# Designing a minibinder against a PemK/MazF family toxin

The target is a PemK/MazF family toxin of a type II toxin-antitoxin system, from the Terrabacteria group: MLKGAVNEVWYANYPYEEDKTRTSERPSVIVFEVDDEEVIAIKLTRHEVRAYDKFDVELIEWQSAGLPSKSTARVSKFEYLKRSQLLNKKGNLHPTDEERIAESLMRYMESRD

The starting design is a 78-residue minibinder: MDREELKHLLEEFLKIIGIDPEEVIDELVDELEEVIKKGDEGLLEKIYEKFKEKHPDKKAFALYHFLQMLFRASQRER

Here is the predicted structure of the unmutated complex.
């Protein structure tokens, strides 16, 4: 079974650019499965950004998704992840947050002319 | 969601997953619009199977999930 199905929440391993022996573990939600090696994911963050992106989505049901604190999905910063970067599954997005993220992602993609 | 908006979103997604939109886009939009009009999400599977047959090495699974997302968004607008 390949790791990283759509709407699953995972902690993933992001290597530091300047020191590849060091890593940052960050929660992400899988939004698309690309192939057997890659997915597209959106990072989840606890930190307030200096100016909220209008595409950011504050999760309503973060607890049911397995997250330890209130989290915001950085929709405009979606990126490819290798399935090998996925470490621990925390849960699944609640359907309410699935809809909110999908709607924001579509608005973001539409805005990219 | 009108046809131009669906086409634009589909074109952007195809580029993201590495498929040239020019060869497939008009057929995909036509088929998606028909499924949206009928309001039956299960009909998306037919689009997926057709695409998979024509592009067996392409990322048909990712497209299927994106079609589901577009369908559900369109139903919410009705």
């Amino acid at each position: 079974m390949l790791k990283g199905a759509v709407n699953e929440v995972w902690y993933a391993n992001y290597p530091y650019e300047e020191d590849k022996t060091r890593t940052s573990e960050r929660p992400s939600v899988i939004v698309f499965e690309v192939d057997d090696e890659e997915v597209i994911a959106i990072k989840l963050t606890r930190h307030e950004v200096r100016a909220y992106d209008k595409f950011d989505v504050e999760l309503i049901e973060w607890q049911s998704a397995g997250l330890p604190s209130k989290s915001t999905a950085r929709v405009s910063k979606f990126e490819y992840l290798k399935r090998s970067q996925l470490l621990n599954k925390k849960g699944n997005l609640h359907p309410t947050d699935e809809e909110r993220i999908a709607e924001s992602l579509m608005r973001y993609m539409e805005s990219r002319d | 969601m009108d046809r131009e908006e669906l086409k634009h979103l589909l074109e952007e997604f195809l580029k993201i997953i590495g498929i040239d939109p020019e060869e497939v886009i008009d057929e995909l939009v036509d088929e998606l619009e028909e499924v949206i009009k009928k309001g039956d999400e299960g009909l998306l599977e037919k689009i997926y199977e057709k695409f998979k047959e024509k592009h067996p090495d392409k990322k048909a699974f990712a497209l299927y999930h994106f079609l589901q997302m577009l369908f559900r968004a369109s139903q919410r607008e009705r």

The site on the target combines strand residues, including F32, E33, V34 and Y80, with a helical stretch bearing L105, M106 and M109. Acidic E99, E103 and E110 lie along the same stretch. Nothing here is measured in a lab: the structures are predicted, and each effect is judged from a model's score for the interface. Substitutions are made in the binder, always on the best design so far, which we call the parent.

## 1. K59P

The starting design has no reliable placement on the target, so its loop residue K59 has no contacts we can trust. What might proline do here?

The design is a better predicted binder and becomes the parent. P59 rests against the target's V34. Proline restricts the backbone, so it may steady the loop in a shape suited to docking.

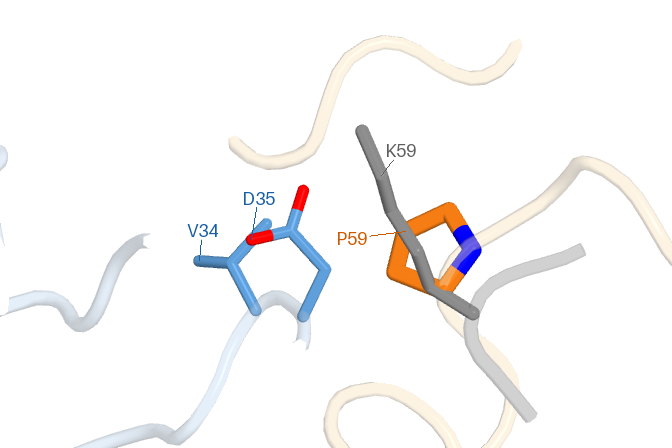
K59P is shown with the old side chain in gray, the new one in orange, and target residues V34 and D35 in blue. In every panel, a dashed line is a polar contact in that particular model; a bond that most other predictions lack is treated as absent in the text.

## 2. L9K

In the binder's helix 1, L9 lies against the target's M109 and E110. How does lysine fare beside that pair?

It is strongly disfavored by the calculation, and the parent stays. The model can no longer place the binder with confidence. Any attraction to E110 probably fails to repay the cost of putting a charge into a nonpolar contact.

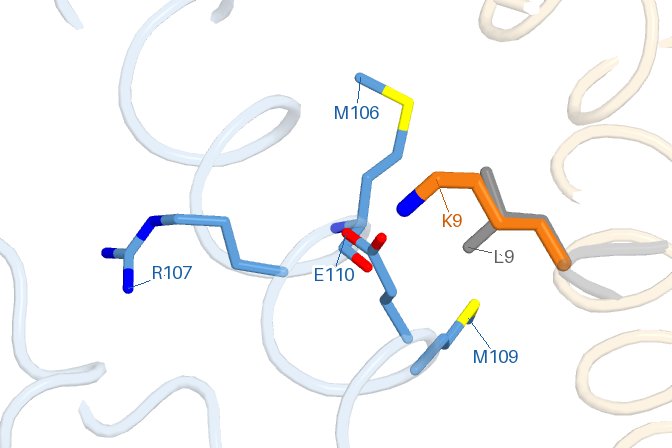
L9K is laid onto the parent's pose, near target residues M106, R107, M109 and E110.

## 3. F13M

A turn farther along, F13 contacts the target's F32 and M109. What happens when its ring gives way to methionine?

This substitution is expected to hurt and is dropped. The docking becomes uncertain, which suggests that a flexible hydrophobic chain cannot replace the broad, rigid ring.

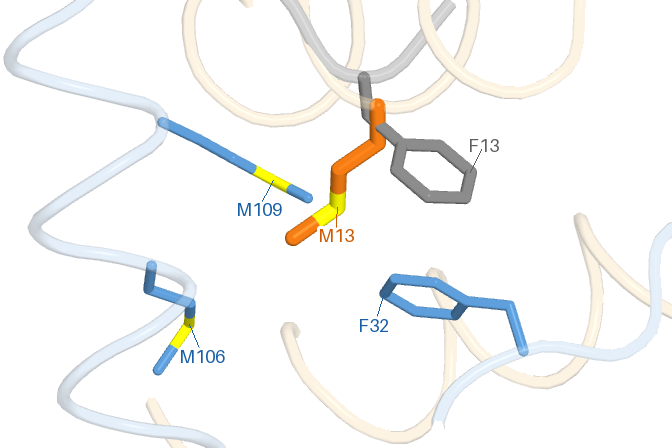
F13M appears with target residues F32, M106 and M109.

## 4. E5A

E5, in helix 1, holds its negative charge close to the target's E110. Does trimming it to alanine matter?

The score is essentially unmoved, so we keep the parent. A5 has no lasting contact, while the binder's M69 picks up the target's L105. Removing the repulsion is apparently worth little by itself.

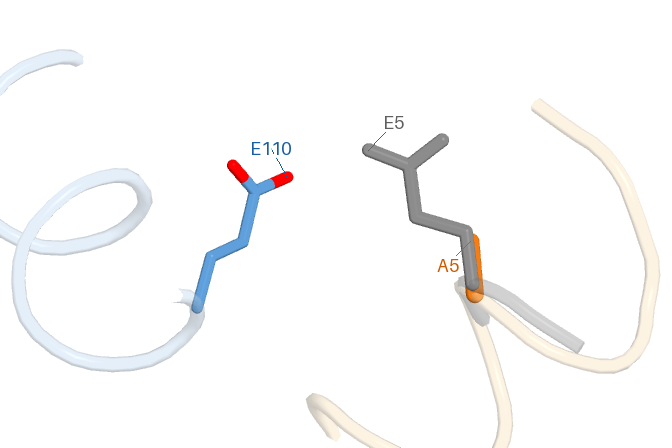
E5A is shown beside the target's E110.

## 5. L9H and R76K

L9 touches the target's M109 and E110, while R76 in helix 4 forms a salt bridge with its E99. What if they become histidine and lysine?

The design is a far poorer predicted binder and is set aside. No dependable pose emerges. Polar histidine may disturb position 9 as lysine seems to, but we cannot separate its effect from that of R76K.

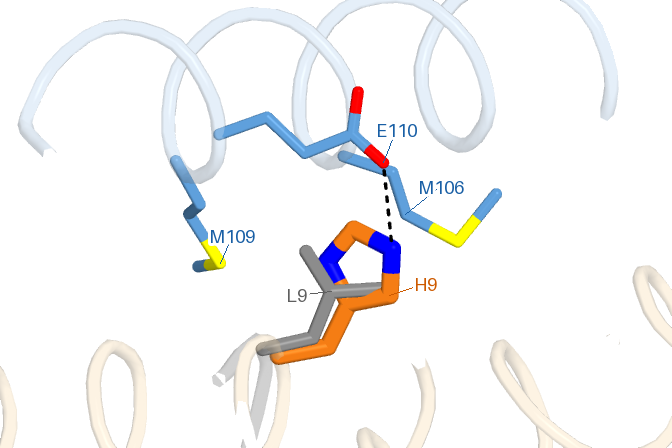
L9H is drawn with target residues M106, M109 and E110.

## 6. F66H

From helix 4, F66 meets the target's F32 and M109. How does a different ring, histidine, compare?

It is far inferior by the score, and F66 stays. The binder's position is now unresolved, plausibly because a smaller, polar ring matches these greasy partners poorly.

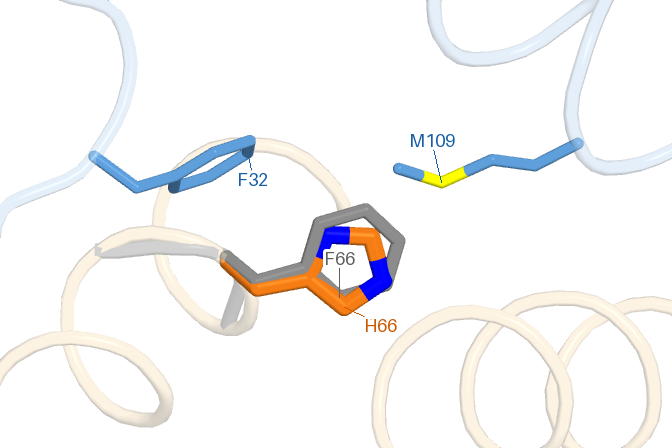
F66H is overlaid on the parent's pose, with target residues F32 and M109.

## 7. I16L

I16, in helix 1, contacts the target's F78 and M109, and its backbone hydrogen-bonds to Y80. What comes of moving the side chain's branch point?

The calculation rates the two designs about equally, and the parent stands. L16 keeps F78 and the Y80 bond but loses M109, so this position seems to allow some variation in hydrophobic shape.

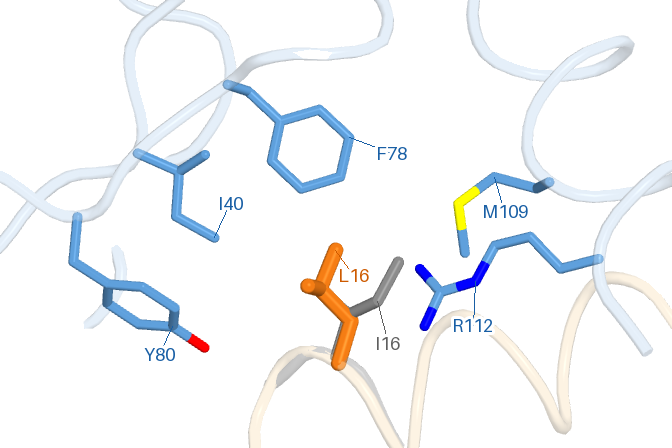
I16L is shown among target residues I40, F78, Y80, M109 and R112.

## 8. H65N

H65, in helix 4, leans on the target's V6. What would you expect from the smaller asparagine?

Predicted binding hardly changes, and the substitution is not kept. N65 only grazes the target's V6, F32 and E33, while the binder's M69 gains M106. The histidine's contact looks dispensable.

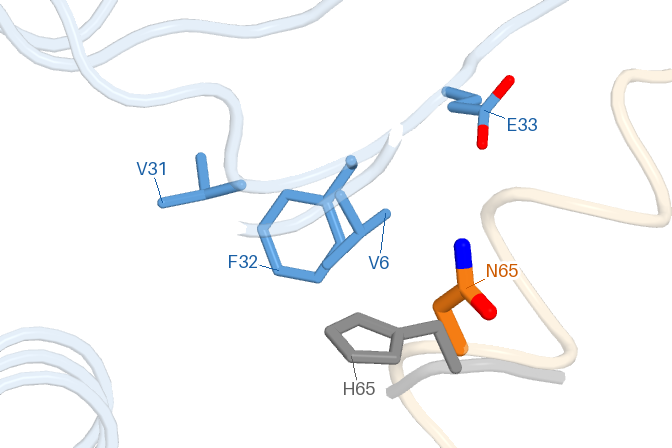
H65N appears with target residues V6, V31, F32 and E33.

## 9. F13V and I16L

F13 sits against the target's F32 and M109, and I16 against its F78 and M109. How do valine and leucine do together?

This design is expected to be a much weaker binder and is discarded. It has no trustworthy docking. Since I16L alone is neutral on this parent, suspicion falls on F13V, whose short side chain probably cannot fill the ring's space.

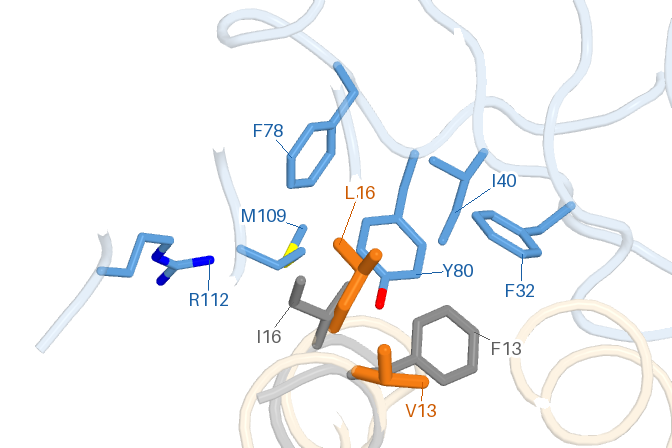
F13V and I16L are drawn with target residues including F32, F78, Y80 and M109.

## 10. E5R

E5 still faces the like charge of the target's E110. What if we reverse its sign with arginine?

The design is superior by the score and becomes the parent. R5 forms a salt bridge with E110. Elsewhere, the binder's M69 gains the target's M106, while its H8 loses a hydrogen bond to the E110 backbone and its L9 loses M109. Given the neutral result with alanine, creating an attraction seems to count for more than removing a repulsion.

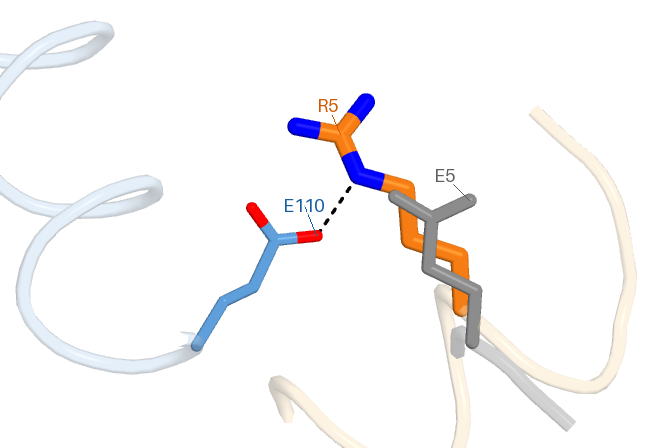
E5R is shown beside the target's E110.

## 11. F66M

Return to F66 and its target partners F32 and M109. What does methionine do in this spot?

It gives a far better predicted binder, our new parent. M66 itself keeps only F32. The binder's F13, however, gains the target's L105 and M106, and its I16 trades F78 for F32. The binder also loses the salt bridge from E12 to the target's R112 and the contact from P59 to V34. Methionine is flexible and, unlike histidine, nonpolar, so it may let the neighboring hydrophobic residues settle more snugly.

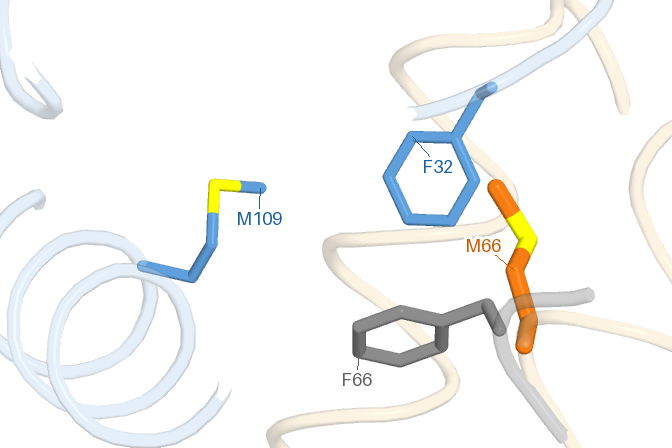
F66M appears with target residues F32 and M109.

## 12. F13M

F13 now reaches the target's F32, L105, M106 and M109. How does methionine fare in this setting?

The calculation disfavors it, so F13 remains. M13 merely brushes M106 and M109, and the binder's M69 loses the target's L105. The substitution that suits position 66 evidently does not transfer to position 13, which appears to need the ring's bulk.

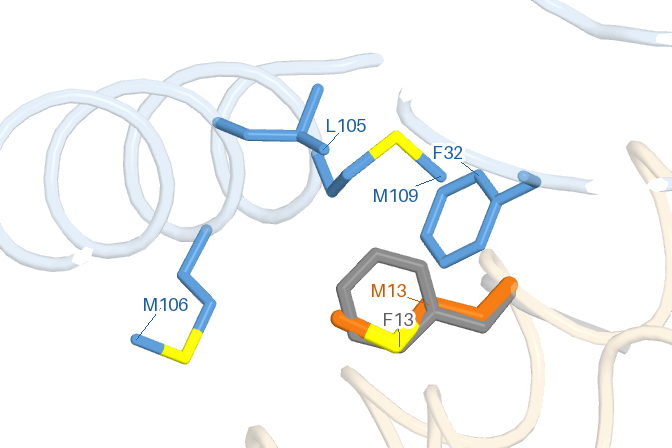
F13M is drawn with target residues F32, L105, M106 and M109.

## 13. R76N

R76 lies along the target's E99 and E103, forming salt bridges with both. What follows from putting asparagine there?

The design is expected to be a weaker binder and is dropped. N76 keeps just a hydrogen bond to E99, though the binder's F61 gains the target's E33. A short, neutral amide probably lacks the reach and charge to engage both glutamates.

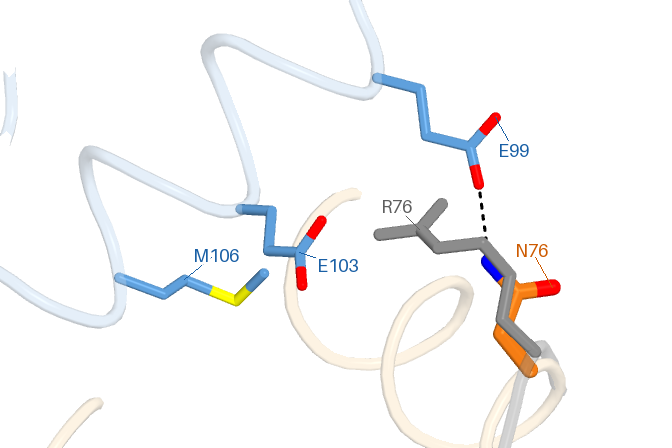
R76N is shown with target residues E99, E103 and M106.

## 14. L70I

L70, in helix 4, makes only glancing contact with the target's M106. Does its isomer behave differently?

Isoleucine is inferior by the score, and leucine stays. I70 still just skims M106, but contacts shift elsewhere. In helix 1, H8 and E12 gain the target's R112 and L9 gains M109; in helix 4, F61 loses the target's V34 and D35, and A62 loses F32. The local contact does not explain the result, although branching near the backbone might alter how the helix sits.

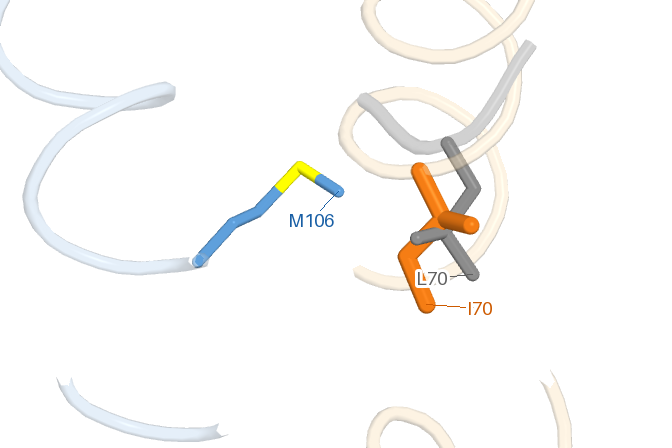
L70I appears beside the target's M106.

## 15. F61Q and H65G

In helix 4, F61 covers the target's V34, D35 and D36, and H65 touches its V6. What happens when glutamine and glycine replace these rings?

Together they are expected to help, and both pass into the parent. Q61 lies against the target's E33 and hydrogen-bonds to it, while G65 scarcely reaches F32. The binder's L9, I16 and A62 gain M109, F78 and V34 respectively; its F13 loses L105 and M106, and I16 loses F32. Glutamine may suit this acidic strand, and glycine may make room, but neither can be credited alone.

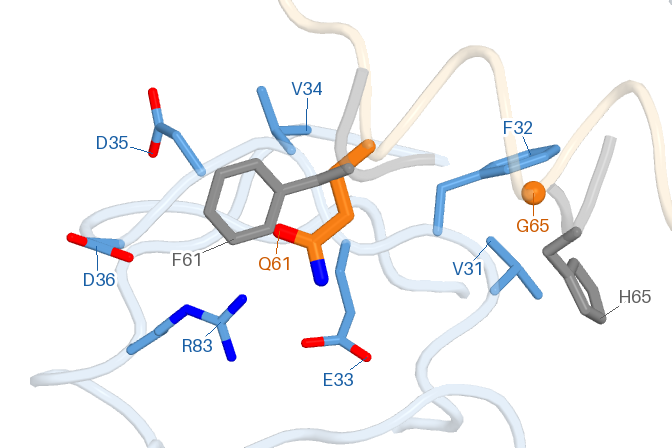
F61Q and H65G are shown with target residues V31 through D36 and R83.

## 16. I17Y and L70I

I17, in helix 1, lightly touches the target's I40 and Y80, as L70 does its M106. What does a bulky tyrosine do alongside isoleucine at 70?

The pair is heavily disfavored by the calculation, and the parent holds. Y17 now presses on the target's V34 and I40, and I70 on M106. The binder's F13 also gains M106 and its H8 bonds to the E110 backbone, but its A62 loses V34 and M66 loses M109. Tyrosine may wedge helix 4 away, though L70I is disfavored on an earlier parent and could share the blame.

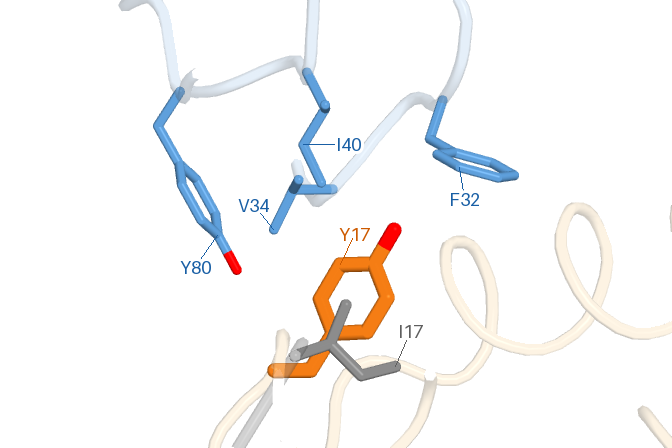
I17Y is drawn with target residues F32, V34, I40 and Y80.

## 17. M69I

M69, in helix 4, spans the target's F32, A102, L105 and M106. How does the shorter, branched isoleucine compare?

The design is about level with the parent by the score, so M69 stays. I69 keeps all but L105, and the binder's R76 gains a salt bridge with the target's E99. A different hydrophobic shape seems acceptable here.

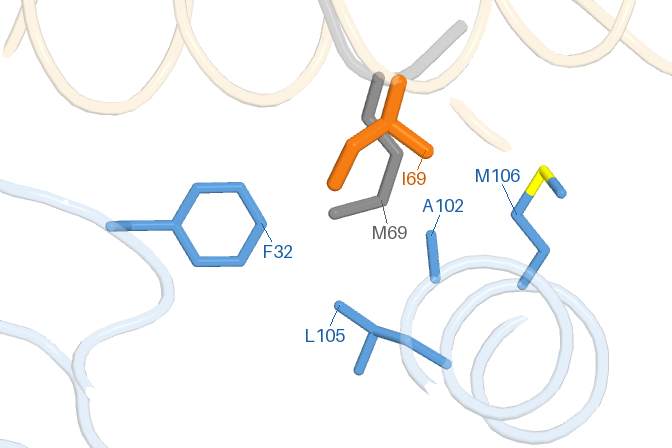
M69I appears with target residues F32, A102, L105 and M106.

## The resulting design and what the target wants

The best design is design 15, which carries E5R, K59P, F61Q, H65G and F66M. It is a far better predicted binder than the start, and its interface is modelled with confidence.

Its sequence is: MDRERLKHLLEEFLKIIGIDPEEVIDELVDELEEVIKKGDEGLLEKIYEKFKEKHPDKPAQALYGMLQMLFRASQRER

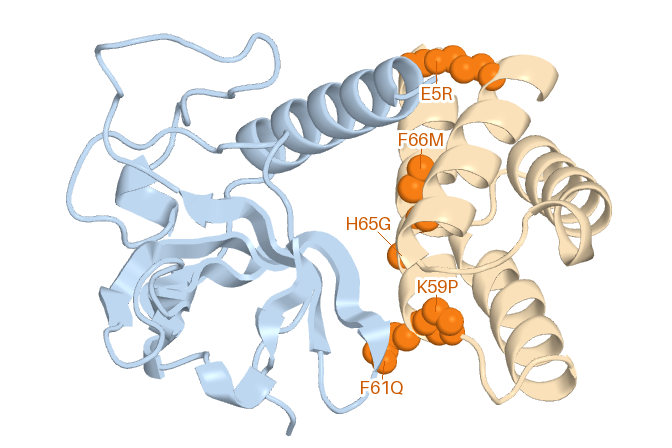
The final complex shows the target in pale blue, the binder in pale orange, and side chains that differ from the start as orange spheres.

The predictions favor a nonpolar face, built from the binder's L9, F13, I16, M66 and M69, over the target's F32, M106 and M109. Among the residues tried, they prefer leucine at 9, phenylalanine at 13 and flexible methionine at 66, while 16 and 69 tolerate a similar hydrophobic residue.

Around that face, they favor arginines at binder positions 5 and 76, which reach the target's E110 and E103. They also favor proline in the loop at 59, and Q61 with G65 beside the strand carrying the target's E33.

The calculations argue against charged or polar side chains at binder positions 9 and 66, giving up the ring at 13, a short neutral residue at 76, and isoleucine at 70, whether alone or with tyrosine at 17.